# Replacements in a nanobody against a DNA ligase BRCT domain

The nanobody covered a surface of lysine-bearing loops, short stretches of strand and part of a helix on the BRCT domain of DNA ligase from *Caldicellulosiruptor saccharolyticus*. All structures and outcomes here came from prediction rather than measurement.

Target sequence: AKSDILKGYTFVLTGALSKYSRSQAKEILESLGARVSESVSKKTTAVIVGEDPGSKLTKAQELNVKILYEQDFERLISAKSHEEVEKILM

Starting binder: QVQLVESGGGMVQPGGSLRLSCAASGFTLRYYVMSWVRRAPGKGPEWVSDILVRLGRTWYADSVKGRFTISRDNAKNTLYLQMNSLKPEDTALYYCARGEGPDEDATDHWGQGTQVTVSS

Structure prediction before any mutation:
Amino acid sequence: AKSDILKGYTFVLTGALSKYSRSQAKEILESLGARVSESVSKKTTAVIVGEDPGSKLTKAQELNVKILYEQDFERLISAKSHEEVEKILM
Amino acid sequence: QVQLVESGGGMVQPGGSLRLSCAASGFTLRYYVMSWVRRAPGKGPEWVSDILVRLGRTWYADSVKGRFTISRDNAKNTLYLQMNSLKPEDTALYYCARGEGPDEDATDHWGQGTQVTVSS
């Protein structure tokens, strides 16, 4: 990873982001120290939801997992401090 | 070397309280999901509580909600479980566990446990 700003967090991607492919979004999150999982659990930090999401959004809602959208994703990857990130994810 | 050492167990009357500690060494607690798990006599392991340490997000089994509080002290690298309003069915060996990788439900390390006995 090029940074540790997202270390300790696990994200799931679902749906299509307008500015990023799924693999690009995954690579960005991992370069910042995050883990990206293929499945949602109650301990998933957040699910990042693009257009036309599938069952992962439903699962996140059922498990009360934090839901982020593309604007939130962009704030997250542009954050300059751990505190900024924590505010987004709380 | 990763180690987890639980303490704070003991004998207590129903309705009493105990505070368990889990001292972690060999890794930084902050970056993990940490758990308390208990094993009652004659039963398999039962999940009690989790914390996403960095954010302070917590989860509890239904059987302990409102009575138990998981917390941590990042400076001391220590996890806690405050147990109030204890019941005989809370009698168990309690141990802390560290989650592994992207599968937060998988446990890669745990301690030896600390015994909690709730009896009249």

Residues were numbered sequentially along each chain, not by an antibody scheme. Each variant was made from, and compared with, the best design so far, called the incumbent.

## Leucine 55 to histidine

With histidine introduced at binder position 55, predicted affinity fell sharply. Leu55, in CDR2, had packed against target Tyr9, Glu86 and Leu89, whereas the variant could not be placed reliably. A polar ring probably suited this largely nonpolar patch poorly.

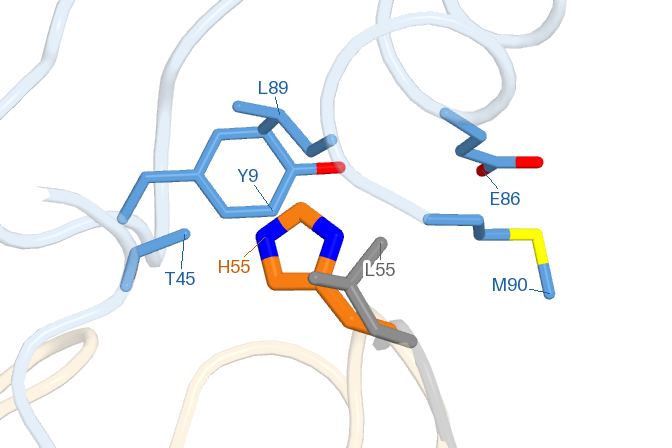
Leucine 55 (gray) to histidine (orange), overlaid on the earlier pose, with target residues including Tyr9, Glu86 and Leu89 in blue. In every panel, a dashed line is a polar contact in that particular model; some don't hold up in repeat predictions, and the text doesn't count them.

## Aspartate 50 to glutamate

The Glu50 variant was modelled as a weaker binder. In CDR2, Asp50 had formed a salt bridge with target Lys43. Glutamate kept the charge but gave no dependable pose, suggesting that side-chain length mattered.

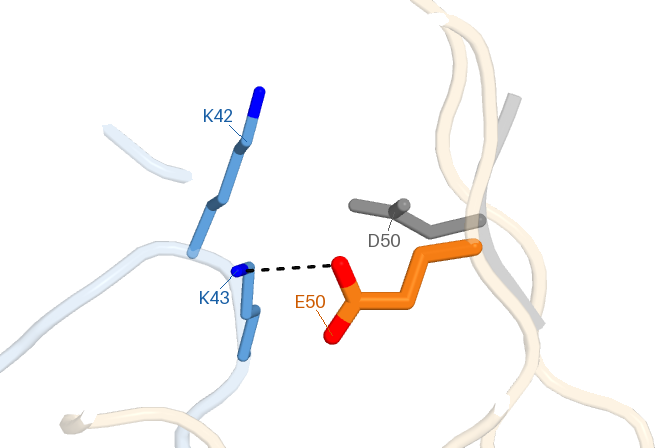
Aspartate 50 to glutamate, with target Lys42 and Lys43.

## Valine 33 to asparagine and leucine 55 to tyrosine

The computed change in binding for this pair was a large decrease. Val33, in CDR1, had rested against target Lys43, and Leu55 against the patch around target Tyr9. No reliable complex emerged, and added polarity at 33 could not be separated from added bulk at 55.

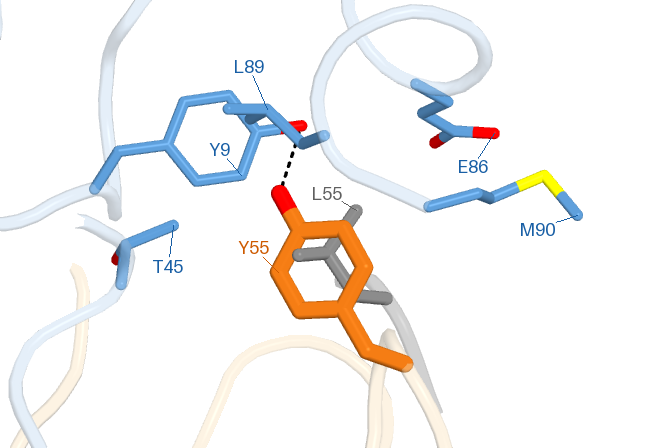
Leucine 55 to tyrosine, with target Tyr9, Glu86 and Leu89.

## Arginine 57 to leucine

This CDR2 replacement was predicted to reduce affinity greatly. Arg57 had hydrogen-bonded to the backbone of target Thr45 and Leu89. A leucine side chain cannot donate such bonds, which may explain why the pose became uncertain.

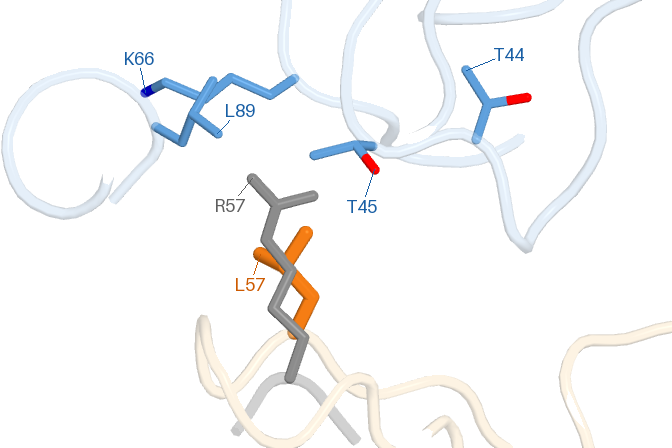
Arginine 57 to leucine, with target Thr45 and Leu89.

## Arginine 54 to glutamate and leucine 55 to phenylalanine

With both replacements, modelled association was strongly disfavored relative to the incumbent. Arg54, in CDR2, had packed against target Tyr9 and His82 and hydrogen-bonded to His82 and the Lys7 backbone. The variant had no trustworthy pose, perhaps owing to the charge reversal, the ring at 55, or both.

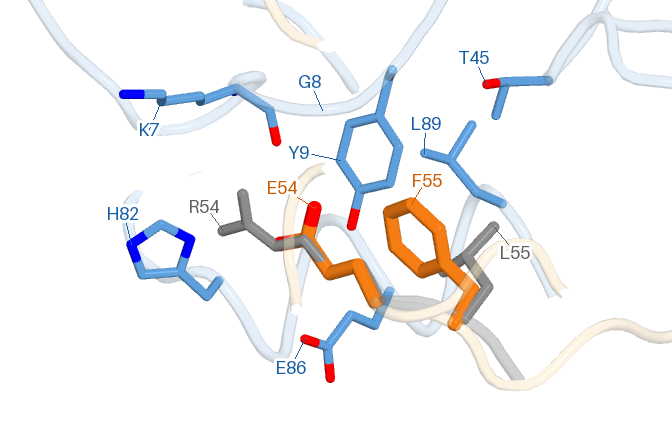
Arginine 54 to glutamate and leucine 55 to phenylalanine, overlaid on the earlier pose, with target Lys7, Tyr9, His82 and Leu89.

## Arginine 54 to leucine

With leucine at 54, predicted affinity fell, and the binding geometry was unresolved. Leucine offered nonpolar bulk without arginine's hydrogen-bond donors, so packing alone appeared insufficient here.

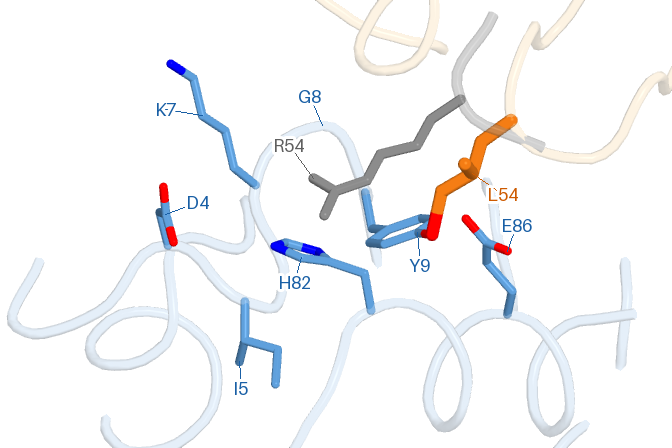
Arginine 54 to leucine, with target Lys7, Tyr9 and His82.

## Arginine 30 to serine and tyrosine 31 to tryptophan

This CDR1 variant was predicted to bind about as well as the incumbent and was not kept. Neither residue at 30 made steady contact. The ring at 31 moved from target Lys7 to His82, and binder Pro102 gained packing against target Thr10, apparently an even exchange.

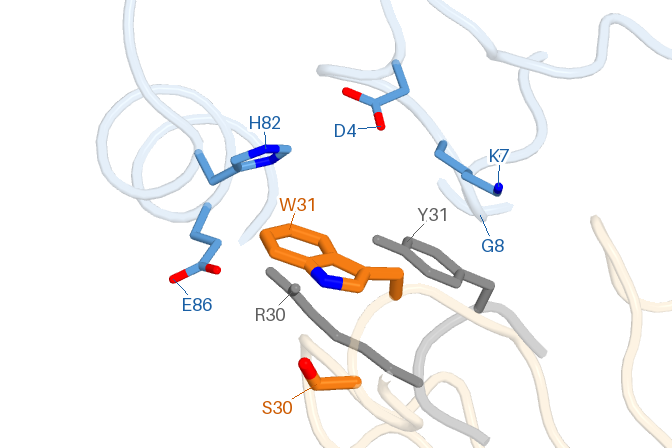
Arginine 30 to serine and tyrosine 31 to tryptophan, with target Lys7 and His82.

## Proline 102 to alanine

The computed effect of this CDR3 replacement was an increase in binding, and the variant became the incumbent. Pro102 had only grazed target Thr10, Arg35 and Ser37. Ala102 packed against target Thr10 and Lys43 and hydrogen-bonded through its backbone to Ser41, while binder Arg54 gained a hydrogen bond to target Tyr9. Removing the proline ring freed a backbone NH and plausibly let the loop settle closer.

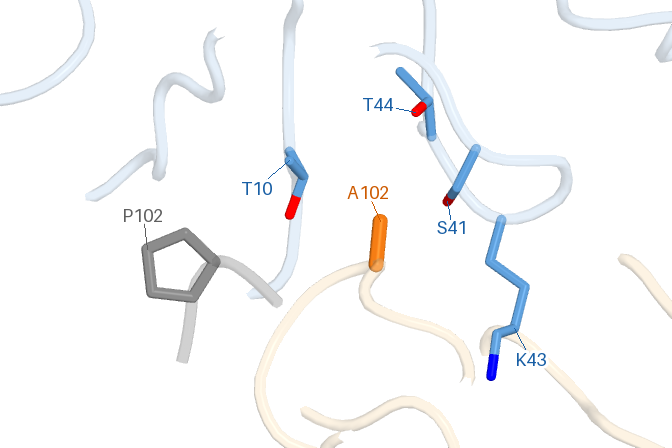
Proline 102 to alanine, with the old binder overlaid on the new pose beside target Thr10, Ser41 and Lys43.

## Leucine 55 to aspartate

Aspartate at 55 was a strongly affinity-reducing change in the prediction, and no convincing complex formed. It probably gave up leucine's packing while bringing a negative charge near target Glu86.

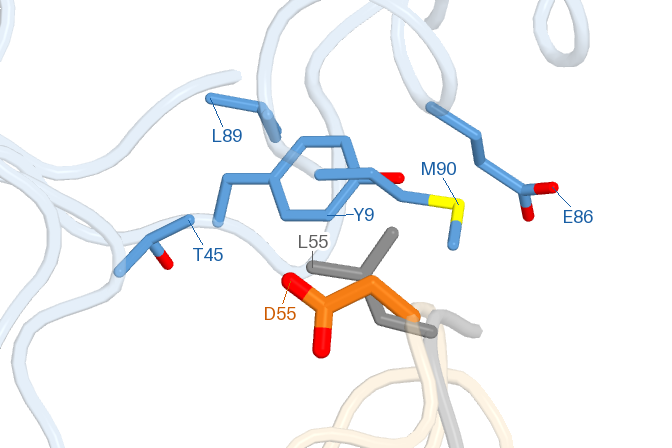
Leucine 55 to aspartate, with target Tyr9, Glu86 and Leu89.

## Arginine 54 to glutamine

For the binder carrying Gln54, predicted association was disfavored relative to the incumbent. Glutamine preserved the contacts with target Tyr9 and the Lys7 backbone, but not those arginine now made with His82 and the Ile5 backbone. Binder Asp50 also lost its packing against target Lys43. The shorter amide seemed to span only part of arginine's site.

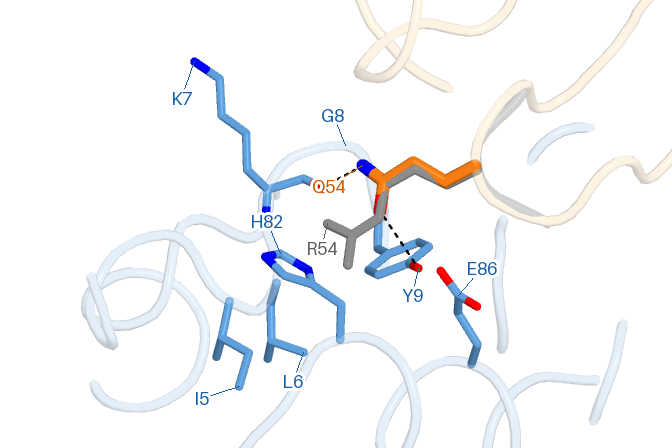
Arginine 54 to glutamine, with target Ile5, Lys7, Tyr9 and His82.

## Arginine 57 to aspartate and aspartate 103 to glutamate

With these two replacements, expected affinity dropped steeply, and the binder could not be positioned with confidence. Asp103, in CDR3, had merely brushed target Ser41, whereas Arg57 had bonded to the target backbone. Losing those bonds was the likelier cause, although this variant did not isolate it.

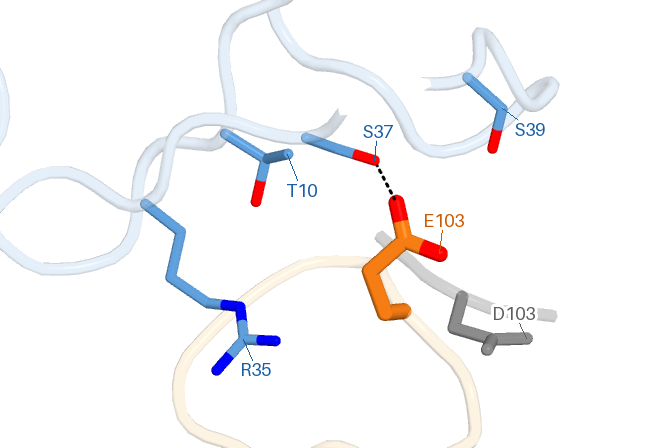
Aspartate 103 to glutamate, with target Thr10, Arg35, Ser37 and Ser39.

## Arginine 54 to histidine

The His54 variant behaved in the model as a compromised binder. Like glutamine, histidine held target Tyr9 and the Lys7 backbone but lost Ile5 and His82. This again suggested a need for arginine's reach and multiple donors.

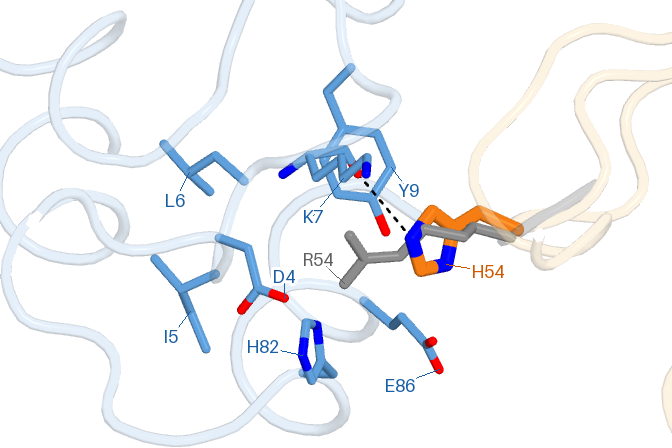
Arginine 54 to histidine, with target Ile5, Lys7, Tyr9 and His82.

## Tyrosine 31 to phenylalanine

Computed binding showed essentially no change with Phe31, and the incumbent stood. Phenylalanine still lay against target Lys7 and also met His82, so the tyrosine hydroxyl appeared dispensable.

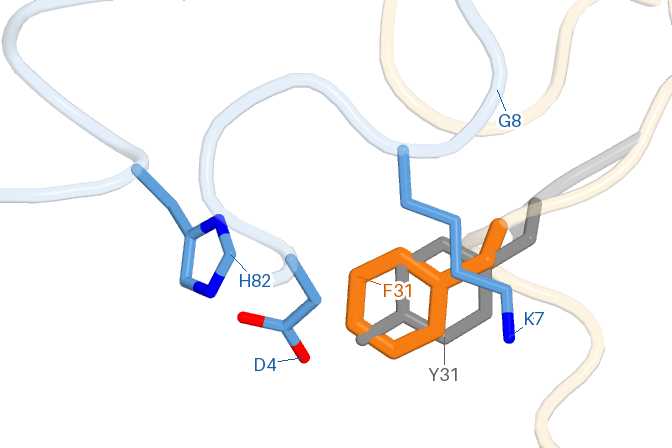
Tyrosine 31 to phenylalanine, with target Lys7 and His82.

## Glycine 99 to serine and aspartate 103 to glutamate

This CDR3 pair greatly enhanced predicted affinity, and both replacements were carried forward. Position 99 made no steady contact before or after, and position 103 traded a glancing contact with target Ser41 for equally faint ones with Ser37 and Lys43. The contacts did not explain the gain, and neither replacement could be credited alone.

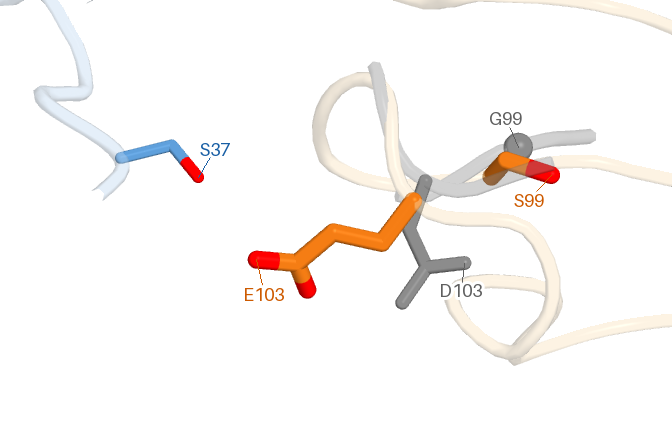
Glycine 99 to serine and aspartate 103 to glutamate, with target Ser37.

## Aspartate 50 to glutamate and leucine 55 to asparagine

Association of this variant was predicted to be far less favorable than the incumbent's, and no reliable pose was found. Glu50 had already fared poorly as the partner of target Lys43, and Asn55 put a polar amide where leucine had packed. Both may have contributed.

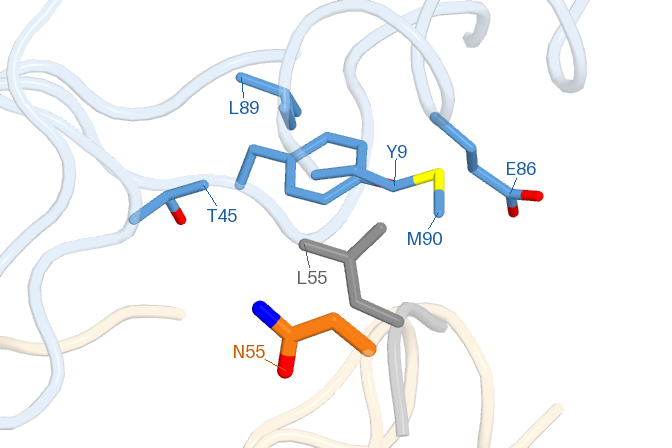
Leucine 55 to asparagine, with target Tyr9, Glu86 and Leu89.

## Glycine 101 to glutamate

With glutamate at this CDR3 position, modelled affinity fell sharply. In the incumbent, Gly101 had lightly touched target Thr10 and Arg35. Glu101 packed against that arginine and formed a salt bridge with it, and binder Trp47 gained contact with target Lys43. However, binder Ala102 lost its packing against target Thr10 and its backbone bond to Ser41. The new charge pair apparently came at the cost of the loop's fit.

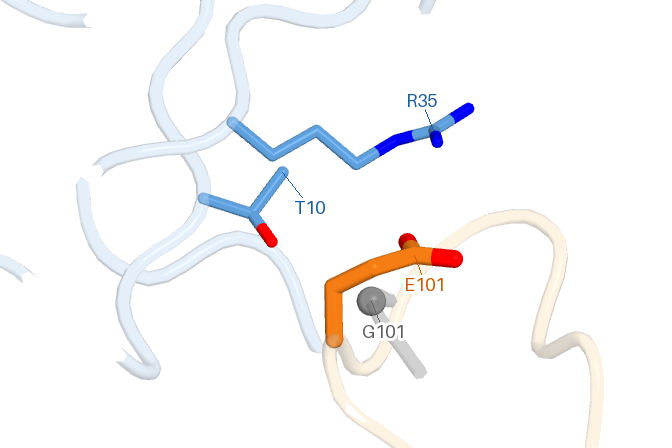
Glycine 101 to glutamate, with target Thr10 and Arg35.

## Arginine 57 to aspartate

The Asp57 variant was modelled as a much poorer binder, with no settled pose. This replacement was therefore damaging even alone. Like leucine, aspartate could not supply arginine's hydrogen bonds to the backbone of target Thr45 and Leu89, a likely common cause.

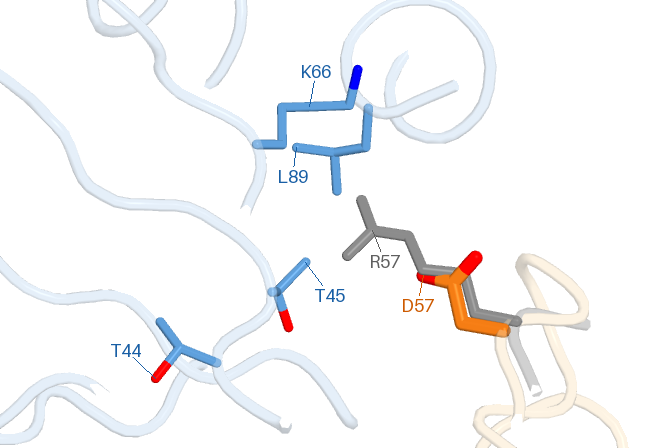
Arginine 57 to aspartate, with target Thr45, Lys66 and Leu89.

## Valine 33 to isoleucine

The computed result for Ile33 was an increase in binding, and the variant became the incumbent. Val33 had by then made only marginal contact with target Lys43, whereas isoleucine packed against it. Binder Ala102 also gained a backbone hydrogen bond to target Thr10. The extra carbon probably filled space beside the lysine's aliphatic stem.

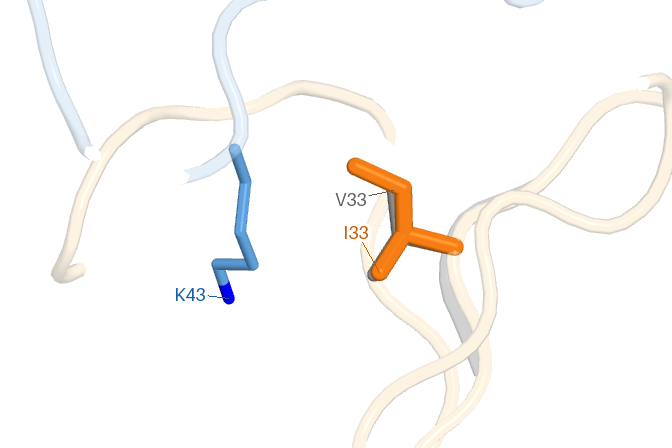
Valine 33 to isoleucine, with target Lys43.

## Threonine 28 to serine

This CDR1 replacement was about neutral for predicted affinity and was not kept. Neither residue engaged the target steadily. Binder Glu103 gained a hydrogen bond to target Ser37 while binder Ala102 lost its bond to target Thr10, changes that may have offset each other.

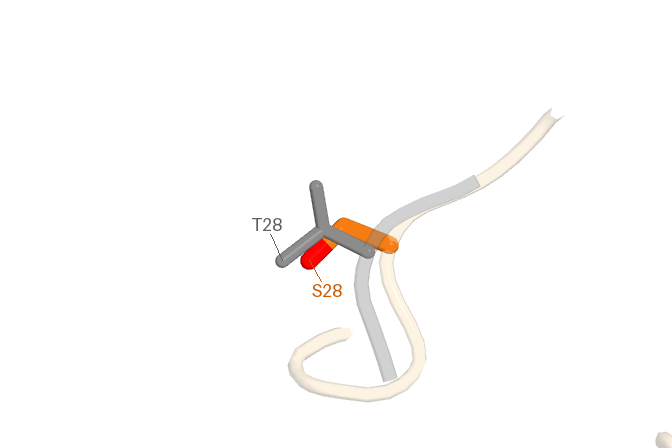
Threonine 28 to serine, with no target residue near enough to be drawn.

## The final design

The best design carried valine 33 to isoleucine, glycine 99 to serine, proline 102 to alanine and aspartate 103 to glutamate. Its interface was modelled with confidence, and it was predicted to bind far better than the starting binder.

Final sequence: QVQLVESGGGMVQPGGSLRLSCAASGFTLRYYIMSWVRRAPGKGPEWVSDILVRLGRTWYADSVKGRFTISRDNAKNTLYLQMNSLKPEDTALYYCARSEGAEEDATDHWGQGTQVTVSS

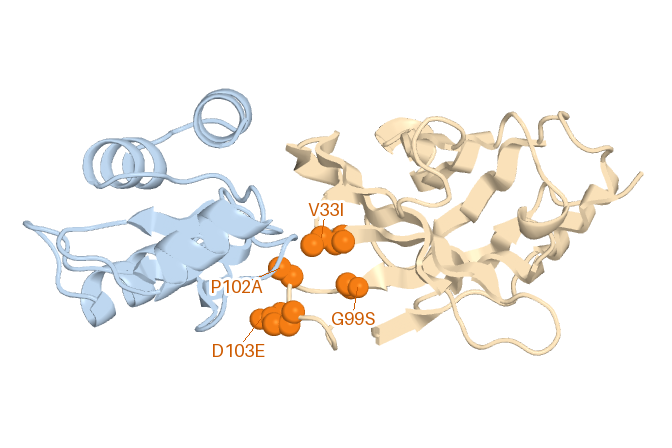
The final complex, with the target pale blue, the binder pale orange and the side chains that differ from the start as orange spheres.

## What this target wanted from a binder

The predictions favored an intact CDR2 core. At binder position 54, arginine reached target Tyr9, His82 and the backbone of Ile5 and Lys7, a span that shorter polar residues only partly covered. Position 55 favored leucine against target Tyr9, Glu86 and Leu89, and position 57 favored arginine as a donor to the backbone of target Thr45 and Leu89.

Around target Lys43, the predictions favored a short acid at binder position 50 and nonpolar packing from Ile33, Trp59 and Ala102, with binder Trp47 and Trp59 covering target Lys42. In CDR3 they favored glycine at 101, alanine over proline at 102, and Ser99 with Glu103 as a pair. Binder position 31 tolerated each aromatic ring tried.

The predictions argued against replacing either CDR2 arginine, placing polar or charged residues at 55, or lengthening the acid at 50. Phenylalanine and tyrosine at 55 were also suspect, though tested only alongside other replacements. A new salt bridge from position 101 was disfavored when it came with the loss of neighboring loop contacts.